# Reading a nanobody interface on a bacterial Ig domain

The binder covers a surface made mostly of β-strands on a bacterial Ig domain-containing protein from Streptomyces. Small and polar side chains fill much of it, with charged ones nearby. All structures and binding effects here are predicted by computation, and none has been measured.

Target sequence: MVGSITVSADHKTVRHGQSVTFAGHVKGVKAGTTLVLQHRMNGKWTTLRTTTVVNRNGNFSIRRAFTAKGNETVRVVTRDGKVMSSPVSVKVS

Starting nanobody: QVQLVESGGGLVQAEGSLRLSCLVSGDISNFAFMGWYRQAPGKQREFVARIIFDGDIKYADSVRGRFTISKDNSKKTLYLQMGSLQPEDTAVYYCRLLFNRPYWGQGTQVTVSS

Predicted complex (target, then binder):
């Protein structure tokens, strides 16, 4: 079975310096697996220091503050890069 | 497949209290976000409160200290306890569940008279 990660943000727009909570669930990814947050800049994905762990029910949450104004596009990925979510965008004003 | 039914709205005097309920007809155990939004006449729908699967909560500044969000997974119900109500809280209140996409209820009217 191919694994999947579904992720959503609690807010689509925040002011710079404020945090957004990303939360969701996985299928085919074991509890205890580390997930990383990646952001897209200039067509490239960069792994951020922010991580979380899949809980026993397959859920996860990640909180991150965004300091740069503009549109931030992120995704959640297993550490080995084999399973990734669709991108989520947040507008930082 | 997922349906949301709000209840508990009504007319209340200023400084009064109401408890809103949102009954979910589907399996809610994996919803990432569960929350309440409101829309006053002539205004955009605004965030009120949300709770995530692990119990973490956020409130809008305008309601912090007066409203309490909670959930009961066994009853498949999301609650909003509203205290110290003011006329400015008059709005249609919507339950929202977010899984892979948002699900919205039809809304329940809350009217606070002075």
């Amino acid at each position: 079975m191919v694994g999947s990660i579904t992720v959503s943000a609690d807010h689509k727009t925040v002011r710079h310096g404020q945090s957004v909570t990303f939360a969701g669930h996985v299928k085919g990814v074991k509890a205890g697996t580390t997930l990383v947050l990646q952001h897209r800049m200039n067509g490239k994905w960069t792994t951020l220091r922010t991580t979380t762990v899949v809980n026993r029910n397959g859920n996860f949450s990640i909180r991150r503050a965004f300091t740069a104004k503009g549109n931030e596009t992120v995704r959640v990925v297993t550490r080995d890069g084999k399973v990734m979510s669709s991108p989520v965008s947040v507008k930082v004003s | 497949q997922v349906q949301l039914v709000e209840s508990g709205g009504g007319l209340v005097q200023a400084e009064g209290s109401l408890r809103l309920s949102c009954l979910v007809s589907g399996d809610i155990s994996n919803f990432a976000f569960m929350g309440w939004y409101r829309q006053a006449p002539g205004k955009q729908r605004e965030f009120v409160a949300r709770i995530i699967f692990d119990g973490d909560i956020k409130y809008a500044d305008s309601v912090r200290g007066r409203f309490t969000i909670s959930k009961d997974n066994s009853k498949k119900t999301l609650y909003l306890q509203m205290g110290s109500l003011q006329p400015e809280d008059t709005a249609v209140y919507y339950c929202r569940l977010l899984f892979n996409r948002p699900y919205w209820g039809q809304g329940t009217q809350v009217t606070v008279s002075s």

Numbering runs sequentially along each chain and follows no antibody scheme. Changes are always in the binder, and each design is built on and compared with the baseline, the best design so far.

## The binding loops and the strand face

Binder F33, in CDR1, packs against target S8, A9, D10, T21 and A23. F99, in CDR3, rests on target H25 and bonds through its backbone to S8, while S29 and N100 graze target N59 and T6. How does S29N/F33Y/F99L/N100G affect the bound state? It is predicted to be greatly destabilised, with no reliable pose. An added hydroxyl at 33 or a lost ring at 99 could be responsible.

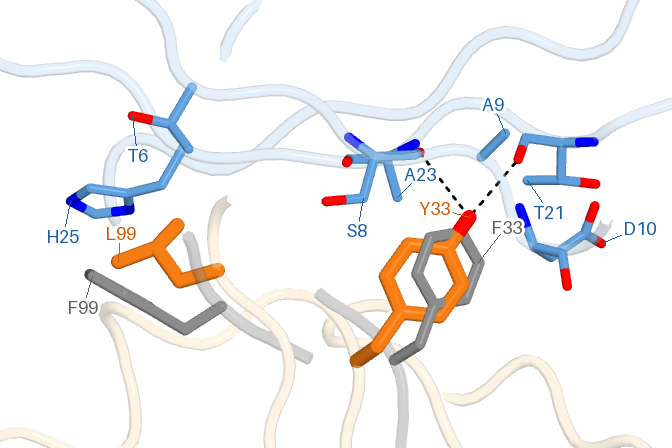
F33Y and F99L near target S8, D10, A23 and H25, with old side chains gray, new ones orange and target residues blue. Only one of the repeated predictions is pictured each time, with dashes for its possible hydrogen bonds; the text counts only contacts that most of the models share.

In CDR2, F53 lies on target N59, F60 and S61. Does F53Y improve complementarity? No, predicted binding is about the same, so the baseline stays. Tyrosine keeps the packing and hydrogen-bonds to the backbone and side chain of target S61, perhaps only repaying the cost of shedding water.

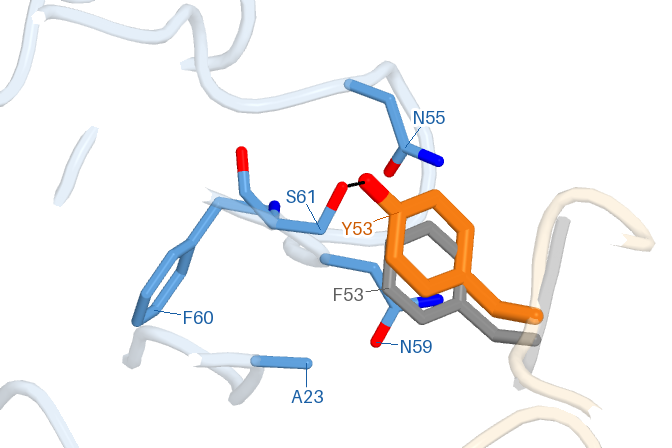
F53Y beside target N59, F60 and S61.

A32 touches target A23 beside the F33 patch, and K58, in CDR2, forms a salt bridge with target D10 and bonds to the S19 backbone. What happens to binding in A32Q/F33S/K58R? It likely falls sharply, and no pose is dependable. Arginine preserves the charge, so crowding at 32 or the missing ring seems more suspect.

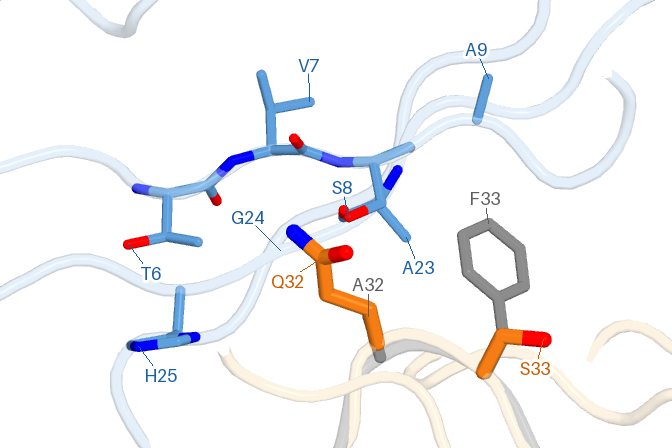
F33S and A32Q, overlaid on the baseline pose, near target S8, A9 and A23.

A32, F33 and F53 pack across the strands, while binder D56 pairs with target R63. Would you expect A32P/F33M/F53M/D56K to loosen the hold? Yes, it is predicted to loosen greatly, leaving no clear pose. Two rings disappear, and lysine may repel the target arginine.

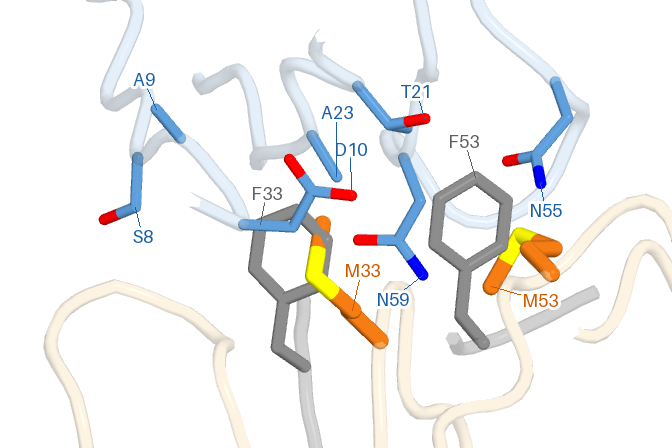
F33M and F53M near target D10, T21, A23 and N59.

N30, in CDR1, only brushes target N57 and N59. What does N30W do to the bound state? Its predicted stability is essentially unaltered, and the change is not kept. Tryptophan reaches target H25, but this contact may be too peripheral to matter.

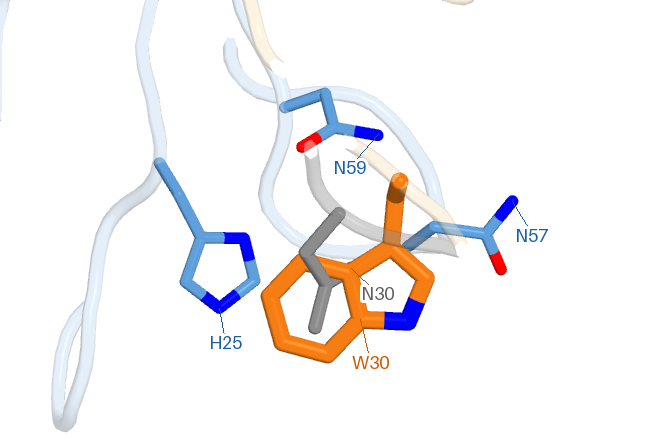
N30W near target H25, N57 and N59.

Binder R50, in CDR2, bridges to target D10 and hydrogen-bonds to T21, though it sits near the like-charged R63. F33 covers its patch and F99 meets target S8 and H25. Does F33R/R50F/F99V improve the fit? No, modelled binding is far worse, without a trustworthy pose. Swapping ring and charge probably leaves each in unsuitable surroundings.

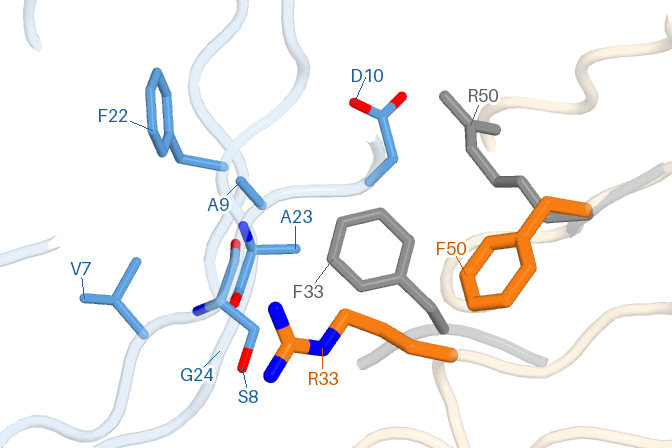
F33R and R50F, overlaid on the baseline pose, near target S8, D10 and A23.

## CDR2, CDR3 and their neighbours

L98 packs on target S8, F99 on H25 and F53 on N59 through S61, while N30 makes only glancing contact. What happens to binding in N30S/F53N/L98Y/F99A? It likely drops steeply, and no pose settles. Removing rings from both loops may cost too much packing.

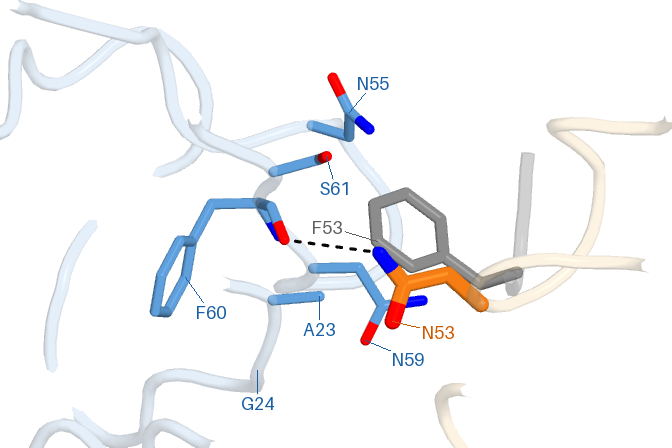
F53N near target G24, N59, F60 and S61.

F53, L98 and F99 hold those same contacts, and N100 skims target T6. Would you expect F53W/L98P/F99Y/N100V to loosen the hold? Yes, it loosens in the prediction. W53 packs on target N55, N59 and F60 and bonds to the F60 backbone, and Y99 covers T6 and H25. However, P98 scarcely reaches target S8, the backbone bond from 99 disappears, V100 finds no steady partner and F33 leaves target T21. These losses seem to outweigh the gains, which include a bond from binder Y37 to the target D10 backbone.

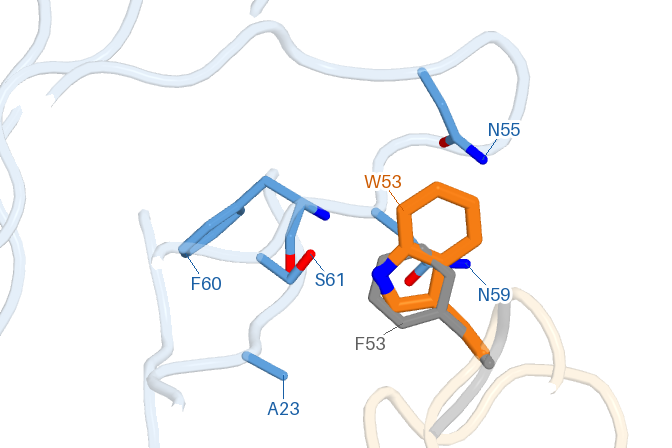
F53W near target N55, N59 and F60.

R50 and K58 both pair with target D10, whereas S29 and N100 hardly touch the target. How does S29L/R50H/K58Y/N100H affect the bound state? It is predicted to be strongly destabilised, with no credible pose. Losing both partners of that aspartate is a plausible cause.

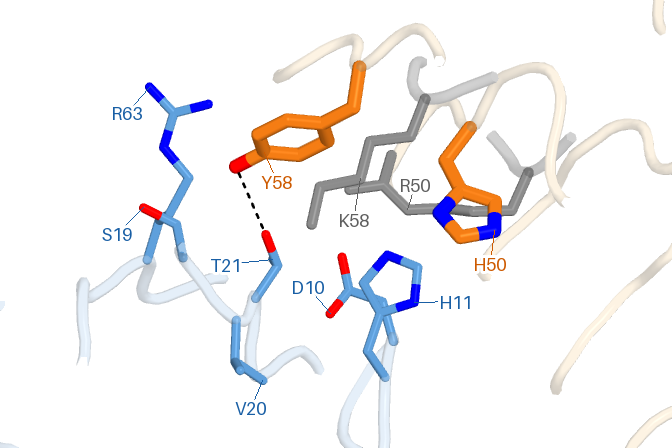
K58Y and R50H near target D10, S19, T21 and R63.

F33 and L98 both pack on target S8, with S29 and N100 at the fringe. Does S29T/F33L/L98K/N100Q improve complementarity? No, predicted binding is much worse and the pose is unresolved. Leucine may not match the ring's broad coverage, and lysine may be costly to bury.

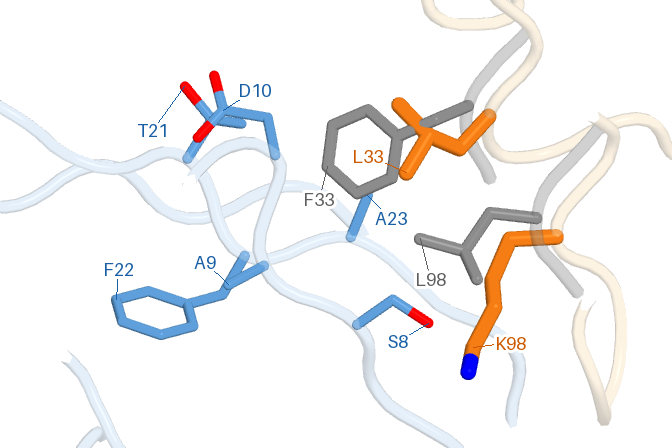
F33L and L98K near target S8, A9, D10 and A23.

F53 lies on target N59 through S61, D56 pairs with target R63, and F99 meets target S8 and H25. What happens to binding in F53N/D56S/F99Y? It likely goes far down, again without a reliable pose. CDR2 gives up a ring and a salt bridge with no obvious compensation.

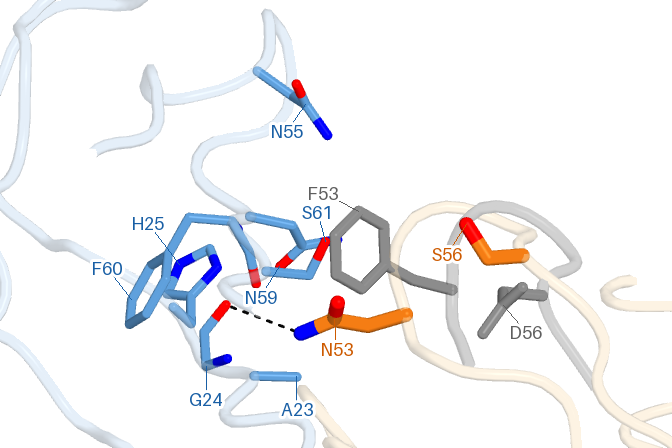
F53N and D56S near target N59, F60 and S61.

Next to F53, binder D54 just grazes target S61. L98 rests on target S8 and N100 brushes T6. Would you expect F53N/D54V/L98Y/N100V to loosen the hold? No, it is predicted to tighten greatly, and this becomes the baseline.

The pose shifts. V54 takes over the packing on target N59, F60 and S61, while N53 bonds to the target G24 backbone and, through its own backbone, to N59. Y98 packs on target S8, V100 makes a backbone bond to it, and F99 spreads onto target T6, V7 and G24. Binder F47, R50 and D56 lose their links to target H11, T21 and R63 respectively. Valine may supply the nonpolar surface that earlier F53N designs lacked, though no change is tested alone.

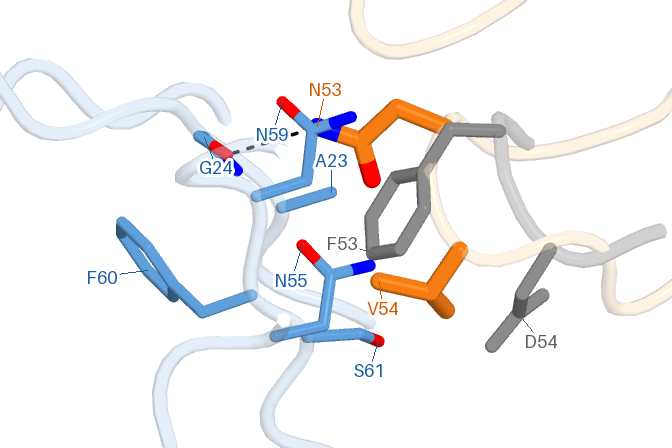
F53N and D54V near target G24, N59, F60 and S61.

Now V54 covers target N59 through S61, Y98 meets target S8, and F33 retains its patch. How does F33S/V54L/Y98M affect the bound state? It is predicted to be severely destabilised, with no dependable pose. The loss of two rings could explain this without implicating leucine.

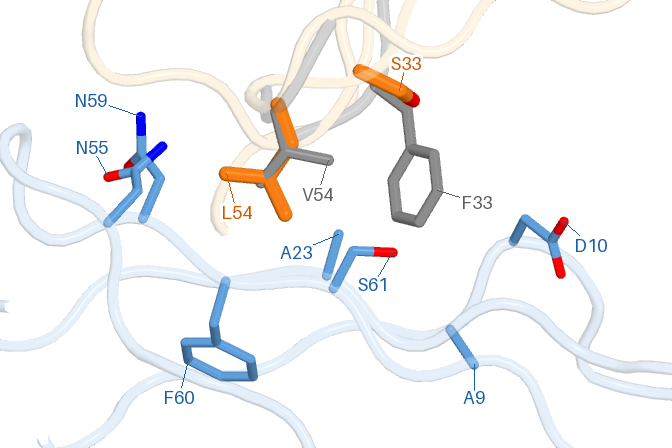
V54L and F33S, overlaid on the baseline pose, near target A23, N59 and S61.

A32 and F33 share target A23, I52 skims target T21 and S61, and V100 bonds to target S8. Does A32S/F33N/I52Q/V100F improve the fit? No, computed binding is far worse and the pose is uncertain. Polar replacements probably weaken the central packing.

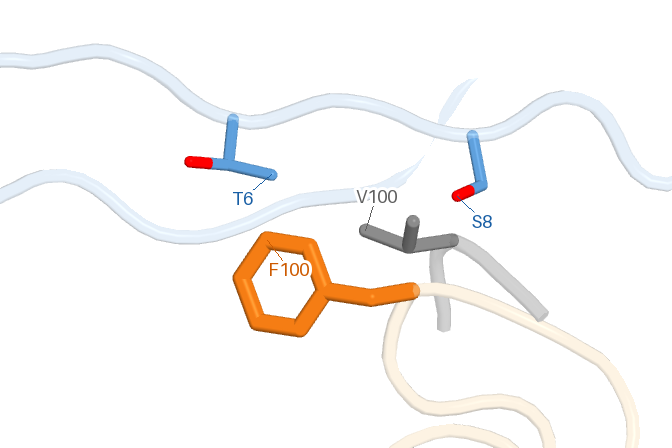
V100F, overlaid on the baseline pose, near target T6 and S8.

## Around the target's arginine

In this baseline, binder N30, D56 and P102 have no steady target contact. What happens to binding in N30S/D56E/P102V? It likely goes up, and all three changes are carried forward. E56 forms a salt bridge with target R63, plausibly thanks to its longer reach. S30 and V102 still make no lasting contact, so contacts cannot explain any part they play.

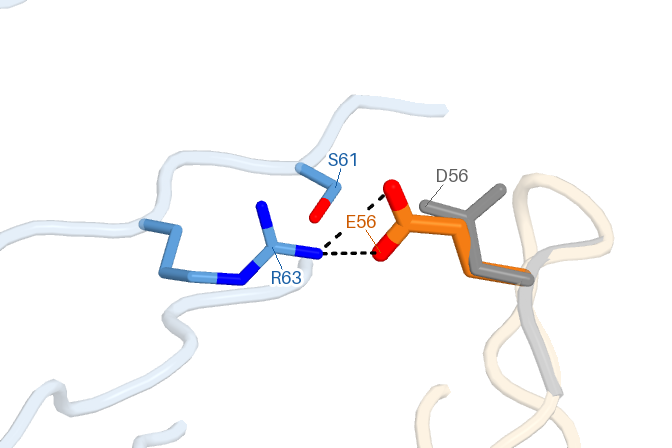
D56E beside target S61 and R63.

E56 now pairs with target R63, Y98 packs on target S8, and F99 covers target T6, V7, G24 and H25. Would you expect E56W/Y98F/F99N to loosen the hold? Yes, it is predicted to loosen greatly. W56 packs on target S61 and F98 still meets S8. N99 makes only a backbone bond to target S8, while V100 loses its own and N53 loses a bond to target N59. Giving up the salt bridge and the ring at 99 probably both hurt.

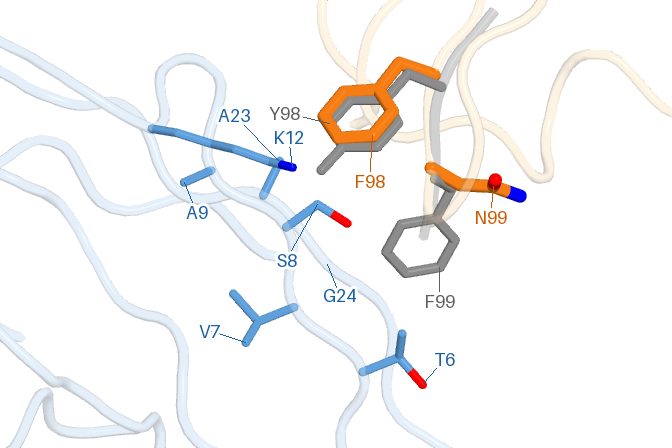
F99N and Y98F near target T6, V7, S8 and G24.

K58, once paired with target D10, now only brushes target H11. How does K58D affect the bound state? It is predicted to be stabilised, and the change is kept. D58 joins E56 in pairing with target R63, a likely source of the gain. R50 regains its bond to target T21 and Y98 bonds to the A9 backbone, although N53 loses a bond to target N59.

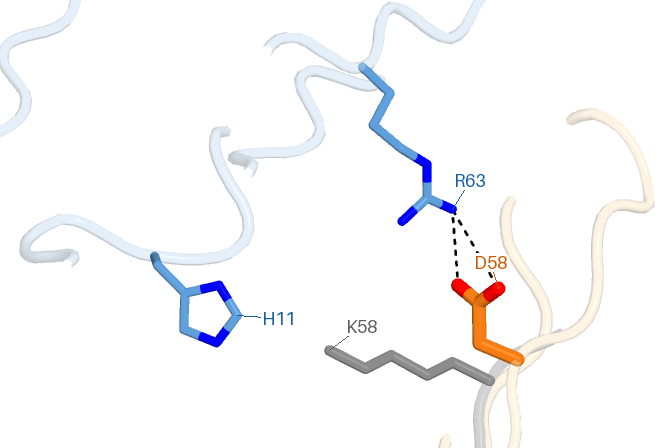
K58D near target H11 and R63.

## The whole interface

The best design carries N30S/F53N/D54V/D56E/K58D/L98Y/N100V/P102V. It is predicted to bind far better than the starting nanobody, with a confidently modelled interface.

Final nanobody: QVQLVESGGGLVQAEGSLRLSCLVSGDISSFAFMGWYRQAPGKQREFVARIINVGEIDYADSVRGRFTISKDNSKKTLYLQMGSLQPEDTAVYYCRLYFVRVYWGQGTQVTVSS

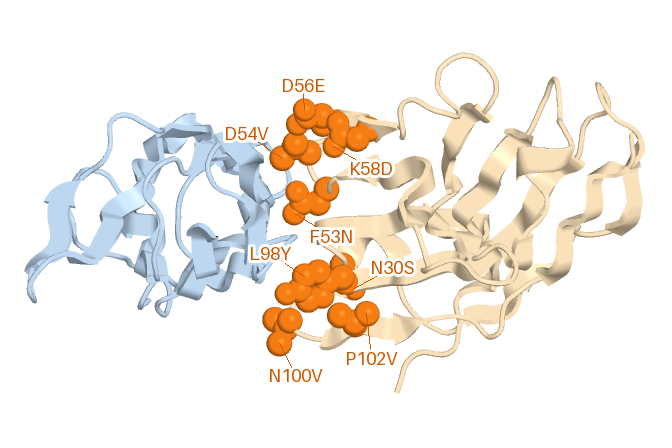
The final complex, with the target pale blue, the binder pale orange and side chains that differ from the start as orange spheres.

The predictions favor phenylalanine at binder positions 33 and 99, lying across the target's small strand residues, with alanine at 32. Every design replacing either ring fares worse, though always alongside other changes. They also favor N53 for hydrogen bonding paired with a compact, nonpolar V54 on target N59 through S61, and Y98 with V100 along target S8 and A9.

The favored charges are arginine at 50, facing target D10, and acids at 56 and 58, facing target R63. By these predictions, avoid stripping the central rings, removing a salt bridge without compensation, or counting on a larger aromatic at 30 or 53 to help merely because it adds contacts.